# A Nanobody on a Charged, Alanine-Lined Surface: Notebook on a Bacterial Transcriptional Regulator

## The problem at this site

The target was a transcriptional regulator from *Pseudoroseomonas vastitatis*, possibly one domain of it. The binder was a nanobody. Residues are numbered sequentially along each chain.

Target sequence: MKLTGQQLRAARAMLQWSAGTLAERSEVSLATIQRAEKKDGPVSMMPANERAIRATLEAAGIRFLPDGCVCPPKREEP

Starting nanobody: QVQLVETGGGLVQPGGSLRLSCTASGFTGRIRFMTWYRQAPGKQRELVAVIWPADNGTNYTDSVRGRFTISRDNTKNMVYLQMNSLKPEDTAVYYCNVNGGSSWGQGTQVTVSS

Here is the predicted structure of the unmutated complex.
């Protein structure tokens, strides 16, 4: 499933990351991330950049569900 | 291609400490992040900790925050997990991973029991 700009904004908000932090940690340019976040629909970027961004967000605990929902890191249950 | 070797596991009493190590070899690309995961019997594999070399940032799942410390050796493709104040619920096989890739090692067993 292709990432959307809405998902990208939501994931960053959940992590409290700036677009600059995402750019640094995914090694995708800030301009590319900002452009992708301007629209709500599927991102327009090279597949390698999309994969790097998704993997970076998942390593921070973000979960992308099949219905397009974005979930924050799970909390430990007692 | 990519080979991950986890070491340092063992049997320890509650409150004890262990230091896990992970060596990544055969990796030819740029390391964006390194992670530790764990899988307890009957449970799904879960993220434990992550480190980003670019800014030395780290993050932890809530259940280990303040007890575990992830670190890396800048001159080697090695990542460590210092585990303090261990609890029985930390019992699991621990795995490291690079860049969210599909390669996995054998893992190292950590058992916390009295």
């Amino acid at each position: 499933m292709k990432l959307t700009g809405q998902q990208l904004r939501a994931a960053r908000a959940m992590l409290q990351w700036s677009a600059g932090t995402l750019a640094e940690r995914s090694e995708v340019s800030l301009a590319t991330i900002q452009r992708a976040e301007k629209k709500d629909g599927p991102v327009s970027m090279m597949p390698a950049n999309e994969r790097a961004i998704r993997a970076t967000l998942e390593a921070a605990g973000i979960r992308f569900l099949p219905d397009g929902c974005v979930c924050p890191p799970k909390r430990e249950e007692p | 291609q990519v080979q991950l070797v986890e070491t340092g596991g063992g049997l320890v009493q509650p409150g004890g400490s262990l230091r896990l190590s992970c060596t990544a070899s055969g990796f030819t690309g740029r390391i964006r992040f390194m992670t530790w995961y764990r899988q307890a019997p009957g449970k799904q594999r879960e993220l434990v900790a992550v480190i980003w070399p670019a800014d030395n940032g780290t993050n932890y799942t809530d259940s280990v925050r303040g007890r575990f410390t992830i670190s890396r050796d800048n001159t080697k493709n090695m990542v460590y997990l210092q585990m303090n104040s261990l609890k029985p619920e930390d019992t699991a096989v621990y795995y490291c991973n690079v860049n969210g890739g599909s390669s996995w090692g054998q893992g190292t067993q950590v058992t916390v029991s009295s």

The site poses a mixed chemical problem. Target residues Ala52, Ala55, Ala59 and Ala60 offer small, greasy helical surfaces, while Glu24, Glu27, Glu58 and Glu76 bring negative charge and Arg25, Lys74 and Arg75 bring positive charge. A binder must fill the first without burying unmatched charge against the second.

In the starting model, the binder's Arg30 paired with target Glu27, and Arg32 lay over Ser26, Glu27 and Ala52. Phe33 covered Ala55, Thr56 and Ala59, Val50 met Ala59, and Trp52 spanned Trp17, Arg25 and Ala60. Asp55 paired with Arg25 despite the nearby like charge of Glu24. At the edge, Asp62 paired with Arg75 and Ser63 hydrogen-bonded to Glu76.

The structures and the binding effects described here all come from computation; none was measured at the bench.

## Trial 1: F33I and W52Q

Two changes were made to the starting design, the first incumbent. Phe33 covered target Ala55, Thr56 and Ala59; Trp52 lay against Trp17, Arg25 and Ala60. Together, the changes were strongly disfavored by the calculation, and the incumbent stayed. The model could not place the variant reliably, so no new contacts can be read. Replacing two aromatic side chains with smaller ones probably cost nonpolar surface, but the pair cannot be separated.

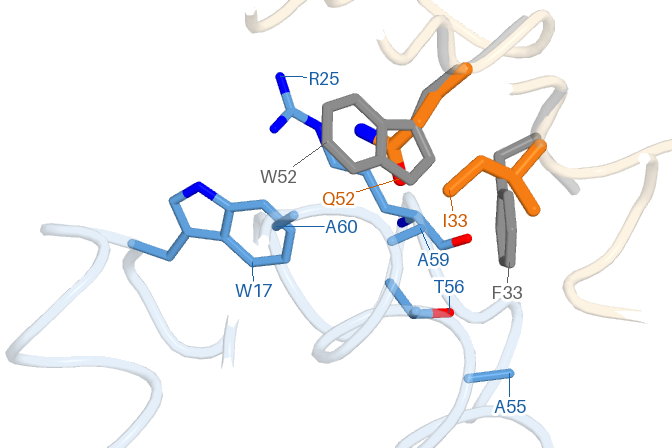
Close-up of F33I and W52Q, laid onto the earlier design's pose, with old side chains gray, new ones orange and the target's Trp17, Arg25, Ala55, Thr56, Ala59 and Ala60 blue. In every panel, a dashed line is a polar contact in that particular model; the discussion ignores those that don't recur across predictions.

## Trial 2: F33H and D55E

Phe33 was changed again, this time alongside Asp55, which paired with target Arg25 and sat close to Glu24. Computed binding barely moved, and the incumbent was kept. His33 still met Ala55 and Ala59 but no longer Thr56, while Glu55 kept the salt bridge to Arg25. Retaining the acid's charge may explain part of the tolerance, though a gain from one change could be hiding a loss from the other.

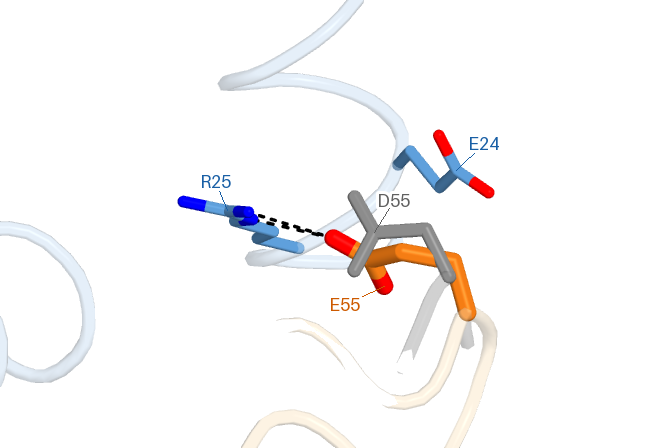
Close-up of D55E beside the target's Glu24 and Arg25.

## Trial 3: F33R and N59H

Here Phe33, over Ala55, Thr56 and Ala59, became arginine, and Asn59, which only grazed target Ala60, became histidine. Predicted affinity fell sharply, so neither change was carried forward. No reliable placement emerged for the variant. A long, charged side chain is a poor match for an alanine-lined patch, which probably contributed, but N59H came along and its share is unknown.

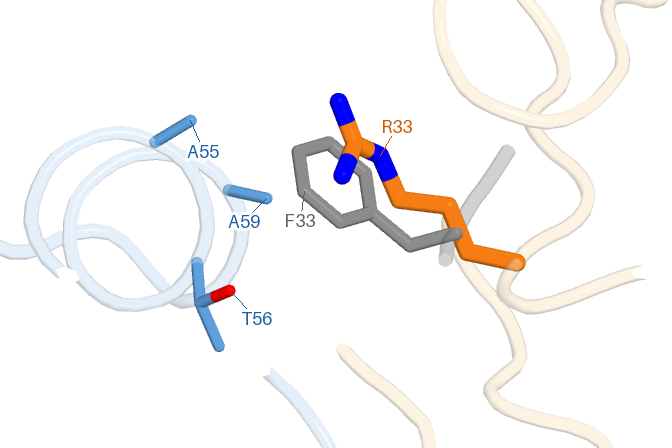
Close-up of F33R facing the target's Ala55, Thr56 and Ala59.

## Trial 4: A54R and G101E

Ala54 touched target Glu24, whereas Gly101 had no steady contact with the target. With both changed, computed binding went up plainly, and the double variant became the incumbent. Arg54 still lay against Glu24, and Glu101 remained without a steady contact. Placing positive charge near an acidic residue is a plausible source of the gain, but the two changes were never tested apart.

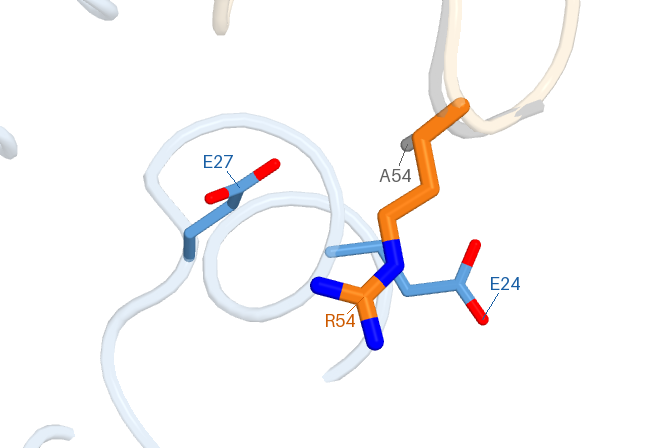
Close-up of A54R near the target's Glu24 and Glu27.

## Trial 5: F33M and M34A

Now carrying Arg54 and Glu101, the incumbent received changes at two neighboring positions. Phe33 covered Ala55, Thr56 and Ala59; Met34 made no steady contact with the target. The pair was predicted to weaken binding, and the incumbent stood. Met33 kept all three of Phe33's contacts. Elsewhere, binder Arg32 gained a salt bridge to Glu27 but lost its contacts with Ser26 and Ala52, and Asp55 no longer lay against Arg25. This rearrangement may have cost more than it gave, and it cannot be assigned to either change.

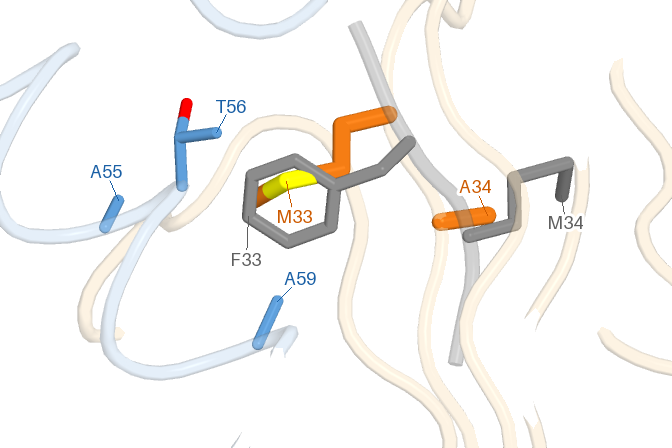
Close-up of F33M and M34A with the target's Ala55, Thr56 and Ala59.

## Trial 6: V50P and P53Y

Val50 rested on target Ala59, while Pro53 had no steady contact. Changing both was favored by the calculation by a clear margin, and the result became the incumbent. Pro50 still met Ala59, and Tyr53 gained no steady contact of its own. Nearby, Trp52 now reached Ala59 and the side chain of Asn59 hydrogen-bonded to the backbone of Ala60, although Asp55 lost some packing on Arg25. The fuller contact around Ala59 and Ala60 probably helped, but credit belongs to the pair.

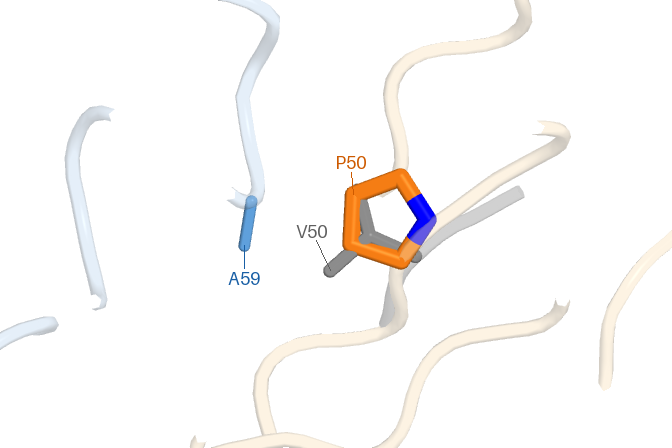
Close-up of V50P at the target's Ala59.

## Trial 7: G57E

A single change replaced Gly57, which came only marginally near target Arg25. Predicted affinity was essentially unchanged, so the incumbent remained. Glu57 stayed at the same marginal distance, and Asn59 lost its hydrogen bond to the Ala60 backbone. Opposite charges can attract, but no salt bridge formed in the model, which fits the absence of a gain.

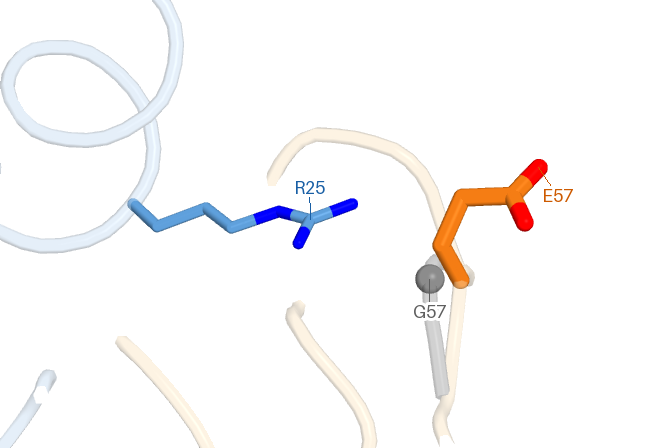
Close-up of G57E near the target's Arg25.

## Trial 8: R30K and P50F

Arg30 packed on and paired with target Glu27; Pro50 rested on Ala59. The combined changes caused a large predicted loss of binding and were dropped. The model gave no trustworthy position for the variant, leaving its contacts unknown. Phenylalanine is much bulkier than proline and may not have fitted beside Ala59, but R30K was present too, so the cause stays open.

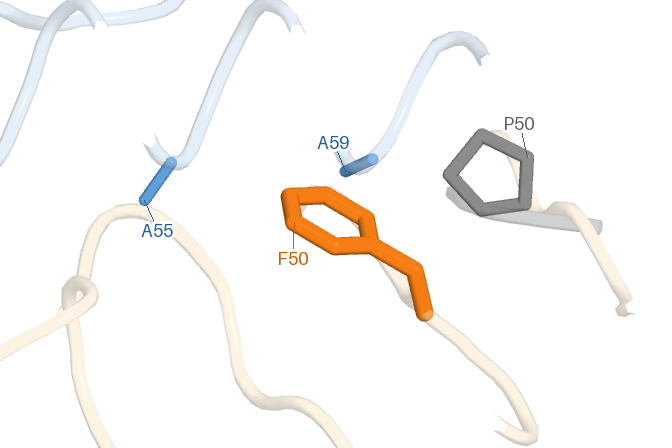
Close-up of P50F by the target's Ala55 and Ala59.

## Trial 9: D55Y

This change, made alone, removed the acid that paired with target Arg25 while sitting close to Glu24. It was disfavored by the calculation by a wide margin, and Asp55 was retained. Tyr55 lay against Glu24 but made no salt bridge to Arg25, and Trp52 lost its contact with Ala59. The likeliest reason is the missing negative charge opposite Arg25, for which a neutral aromatic ring cannot substitute.

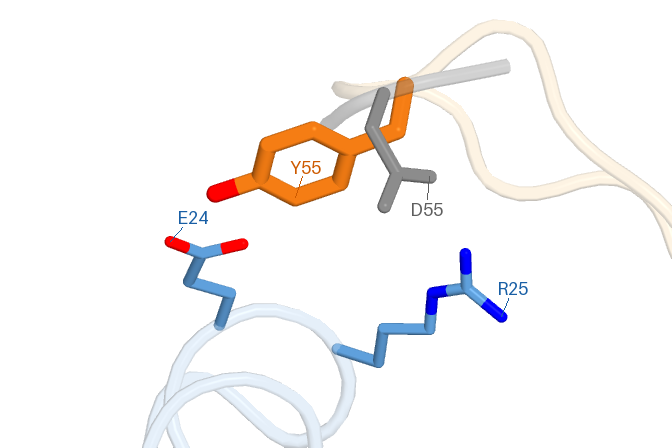
Close-up of D55Y between the target's Glu24 and Arg25.

## Trial 10: R54K

In the incumbent's model, Arg54 approached target Glu24 only loosely. Replacing it with lysine left computed binding about where it was, and Arg54 was kept. Lys54 came into fuller contact with Glu24, while binder Asp62, at the edge, lost contacts with Arg75 and the Glu76 backbone. Both side chains carry positive charge, which probably explains why the swap mattered so little.

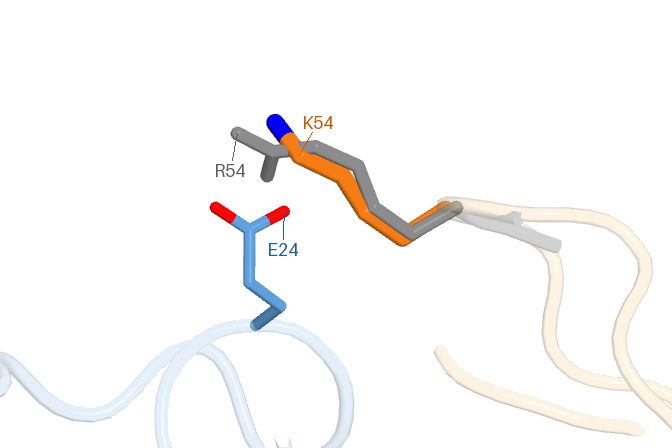
Close-up of R54K beside the target's Glu24.

## Trial 11: R32H

Arg32 spread over target Ser26, Glu27 and Ala52. With histidine there instead, predicted affinity went down, and the incumbent held. His32 met only Glu27, and Asp62 lost its contacts with Arg75 and Glu76. Histidine is shorter than arginine and usually less positively charged, so it was probably less able to cover this partly acidic patch.

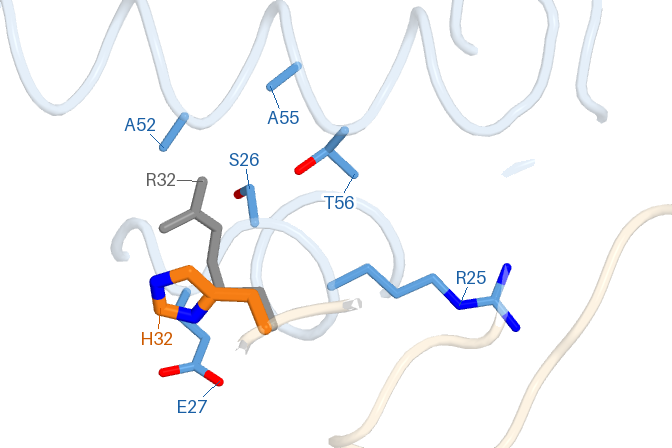
Close-up of R32H among the target's Arg25, Ser26, Glu27, Ala52, Ala55 and Thr56.

## Trial 12: R30K and D55Y

Two charged positions changed together: Arg30, paired with target Glu27, and Asp55, paired with Arg25. Computed binding dropped steeply, and neither change was adopted. Lys30 preserved the salt bridge to Glu27. Tyr55 touched both Glu24 and Arg25 and hydrogen-bonded to Glu24, while Asn59 lost its bond to the Ala60 backbone. D55Y alone had brought a similarly large loss, so the missing acid probably accounts for much of this one. Any separate effect of R30K stays unresolved.

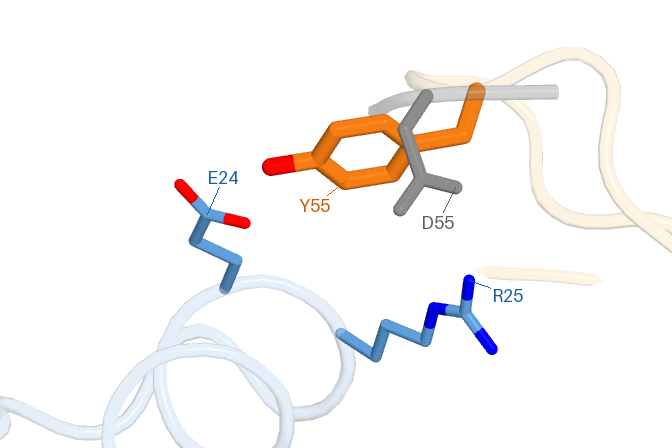
Close-up of D55Y, from the variant also carrying R30K, with the target's Glu24 and Arg25.

## Trial 13: R32H and P50V

R32H returned, now with valine in place of Pro50. The old residues covered Ser26, Glu27 and Ala52 (Arg32) and Ala59 (Pro50). The pair was predicted to weaken binding, and the incumbent was unchanged. His32 again kept only Glu27; Val50 still met Ala59, but the hydrogen bond from Asn59 to the Ala60 backbone disappeared. The narrower reach of histidine is a likely contributor, since R32H alone had also lowered the prediction. P50V cannot be judged from this pair.

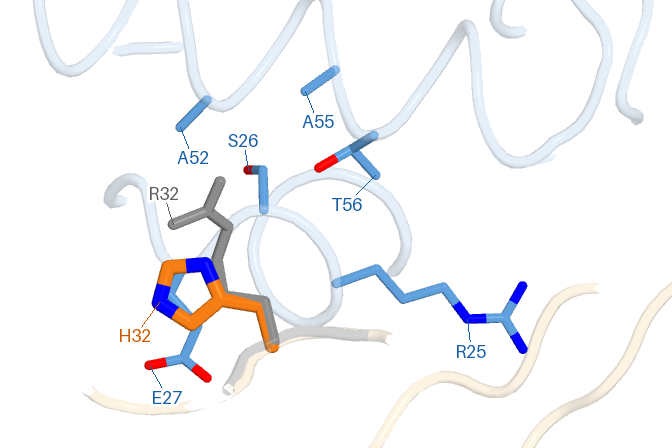
Close-up of R32H, from the variant also carrying P50V, with the target's Arg25, Ser26, Glu27, Ala52, Ala55 and Thr56.

## Trial 14: P50I

Pro50, resting on target Ala59, was replaced by isoleucine with nothing else altered. The calculation disfavored the change, and proline stayed. Ile50 still touched Ala59, yet Trp52 lost Ala59, Asn59 lost the Ala60 backbone and Asp62 lost Arg75. Isoleucine is greasy but bulkier than proline, and may have disturbed the surrounding fit.

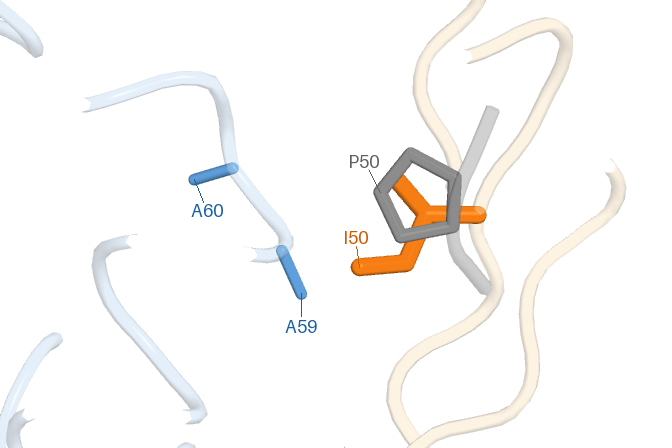
Close-up of P50I near the target's Ala59 and Ala60.

## Trial 15: G57D

Gly57, marginally near target Arg25, was now given the shorter of the two acidic side chains. There was no appreciable shift in predicted affinity, and glycine was kept. Asp57 did form a salt bridge to Arg25. Against that, Arg32 lost Ala52 and Asn59 lost its hydrogen bond to the Ala60 backbone. The new charge pairing may simply have been offset by these losses.

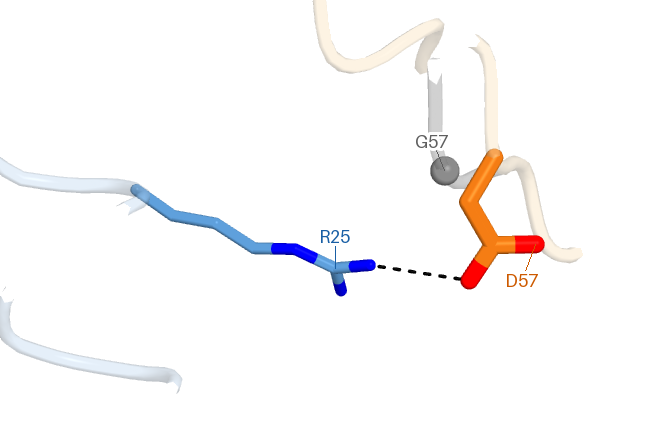
Close-up of G57D with the target's Arg25.

## Trial 16: R32N and F33I

The neighbors Arg32, over Ser26, Glu27 and Ala52, and Phe33, over Ala55, Thr56 and Ala59, changed together. Computed binding went down, and the incumbent survived. Asn32 touched only Glu27, whereas Ile33 kept all three of Phe33's contacts. Asp55 packed on Arg25 again, but Asp62 lost Arg75. Losing arginine's length and positive charge is a reasonable explanation, although F33I may have contributed.

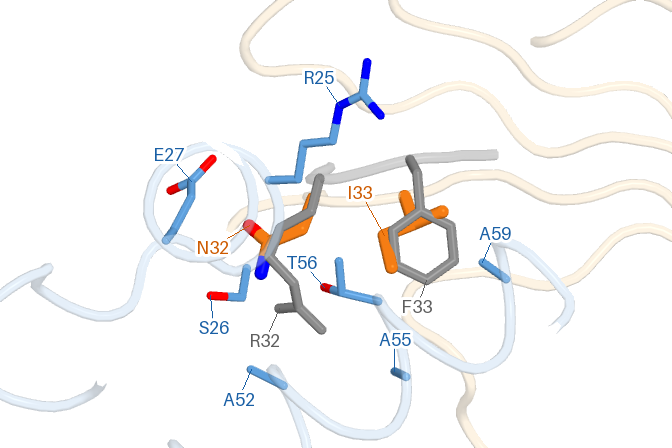
Close-up of R32N and F33I with the target's Arg25, Ser26, Glu27, Ala52, Ala55, Thr56 and Ala59.

## Trial 17: T35W

Thr35 only skimmed target Ala59, and tryptophan was put in its place. Predicted affinity fell heavily, and the change was rejected. Trp35 actually made more contact, lying against both Glu58 and Ala59, so the contacts do not explain the loss. The large ring may have been too bulky for the space that threonine occupied.

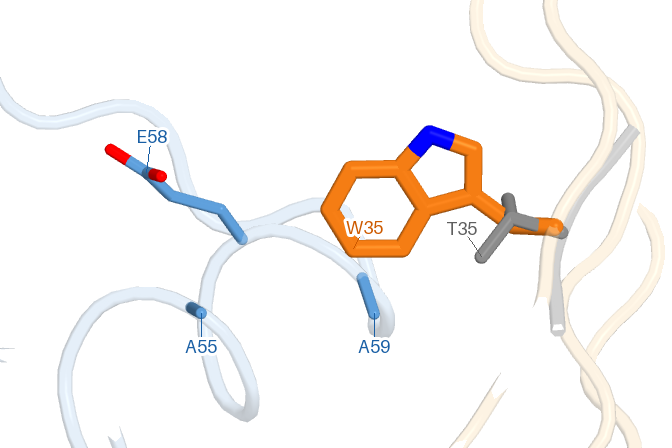
Close-up of T35W against the target's Ala55, Glu58 and Ala59.

## Trial 18: F33Y

This change added one hydroxyl group to Phe33, which covered Ala55, Thr56 and Ala59. It was predicted to weaken binding severely, and the incumbent remained. Tyr33 hydrogen-bonded to the backbone of Ala55 and still met Ala59, but no longer touched Thr56. The contacts alone hardly account for so large a drop; the slightly larger side chain may have fitted poorly.

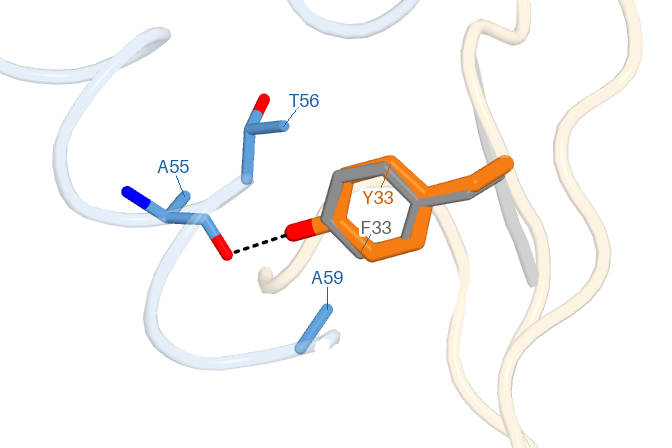
Close-up of F33Y with the target's Ala55, Thr56 and Ala59.

## Trial 19: F33M

Methionine was tried at position 33 again, this time alone and with Pro50 and Tyr53 present. Phe33 had covered Ala55, Thr56 and Ala59. Computed binding rose clearly, and this variant became the incumbent. Met33 kept the same three contacts. Elsewhere, Arg54 gained packing and a salt bridge with target Glu27, and Asp55 packed on Glu24. A flexible, nonpolar side chain suits the alanine-rich patch and may have let the neighboring charged residues settle better.

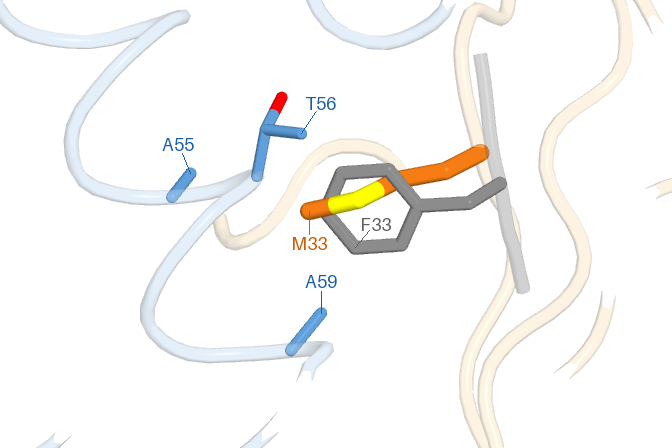
Close-up of F33M on the target's Ala55, Thr56 and Ala59.

## The final design

The last incumbent was the overall best, with a large predicted improvement over the start. It carried F33M, V50P, P53Y, A54R and G101E.

Final nanobody: QVQLVETGGGLVQPGGSLRLSCTASGFTGRIRMMTWYRQAPGKQRELVAPIWYRDNGTNYTDSVRGRFTISRDNTKNMVYLQMNSLKPEDTAVYYCNVNGESSWGQGTQVTVSS

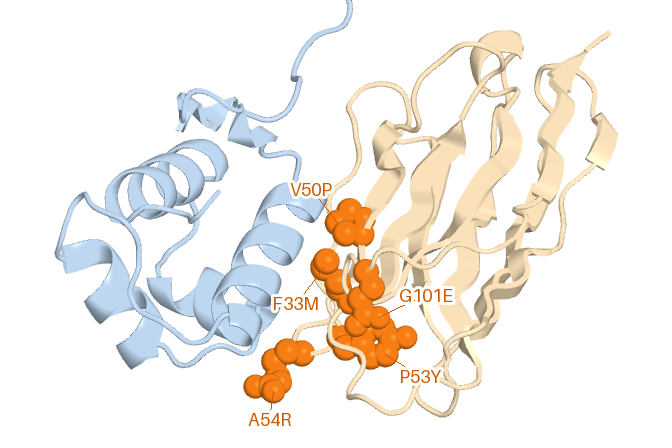
The whole final complex, with the target pale blue, the binder pale orange and the side chains that differ from the start shown as orange spheres.

## What this target wants from a binder

The predictions favored a compact nonpolar center flanked by matched charges. At binder position 33, over target Ala55, Thr56 and Ala59, methionine did best in the later background, and phenylalanine was workable. Tyrosine was strongly disfavored. Arginine and isoleucine appeared only in losing pairs, and histidine only in a neutral one, so those verdicts are less certain.

At position 50, proline was favored over isoleucine beside Ala59; valine and phenylalanine were tested against it only in company. Position 35 called for something small like threonine rather than tryptophan. Trp52 covered a broad stretch from Trp17 to Ala60 and seems worth keeping, though its only replacement was tested together with F33I.

Around that center, charge placement mattered. Position 55 needed an acid facing Arg25: tyrosine failed badly both times, while glutamate was tolerated alongside F33H. Position 32 favored arginine, whose reach and positive charge histidine did not match. Position 54 accepted either arginine or lysine near Glu24 and Glu27, although A54R's original benefit was shared with G101E. Arg30 paired with Glu27 throughout the readable models, but lysine there was never tested alone.

An added contact was not automatically a gain. The salt bridge from Asp57 brought no net benefit, and Trp35 touched more of the target yet fared far worse. The predictions therefore favor keeping the center compact, keeping an acid opposite Arg25 and positive charge near Glu24 and Glu27, and avoiding bulk where the binder already sits close.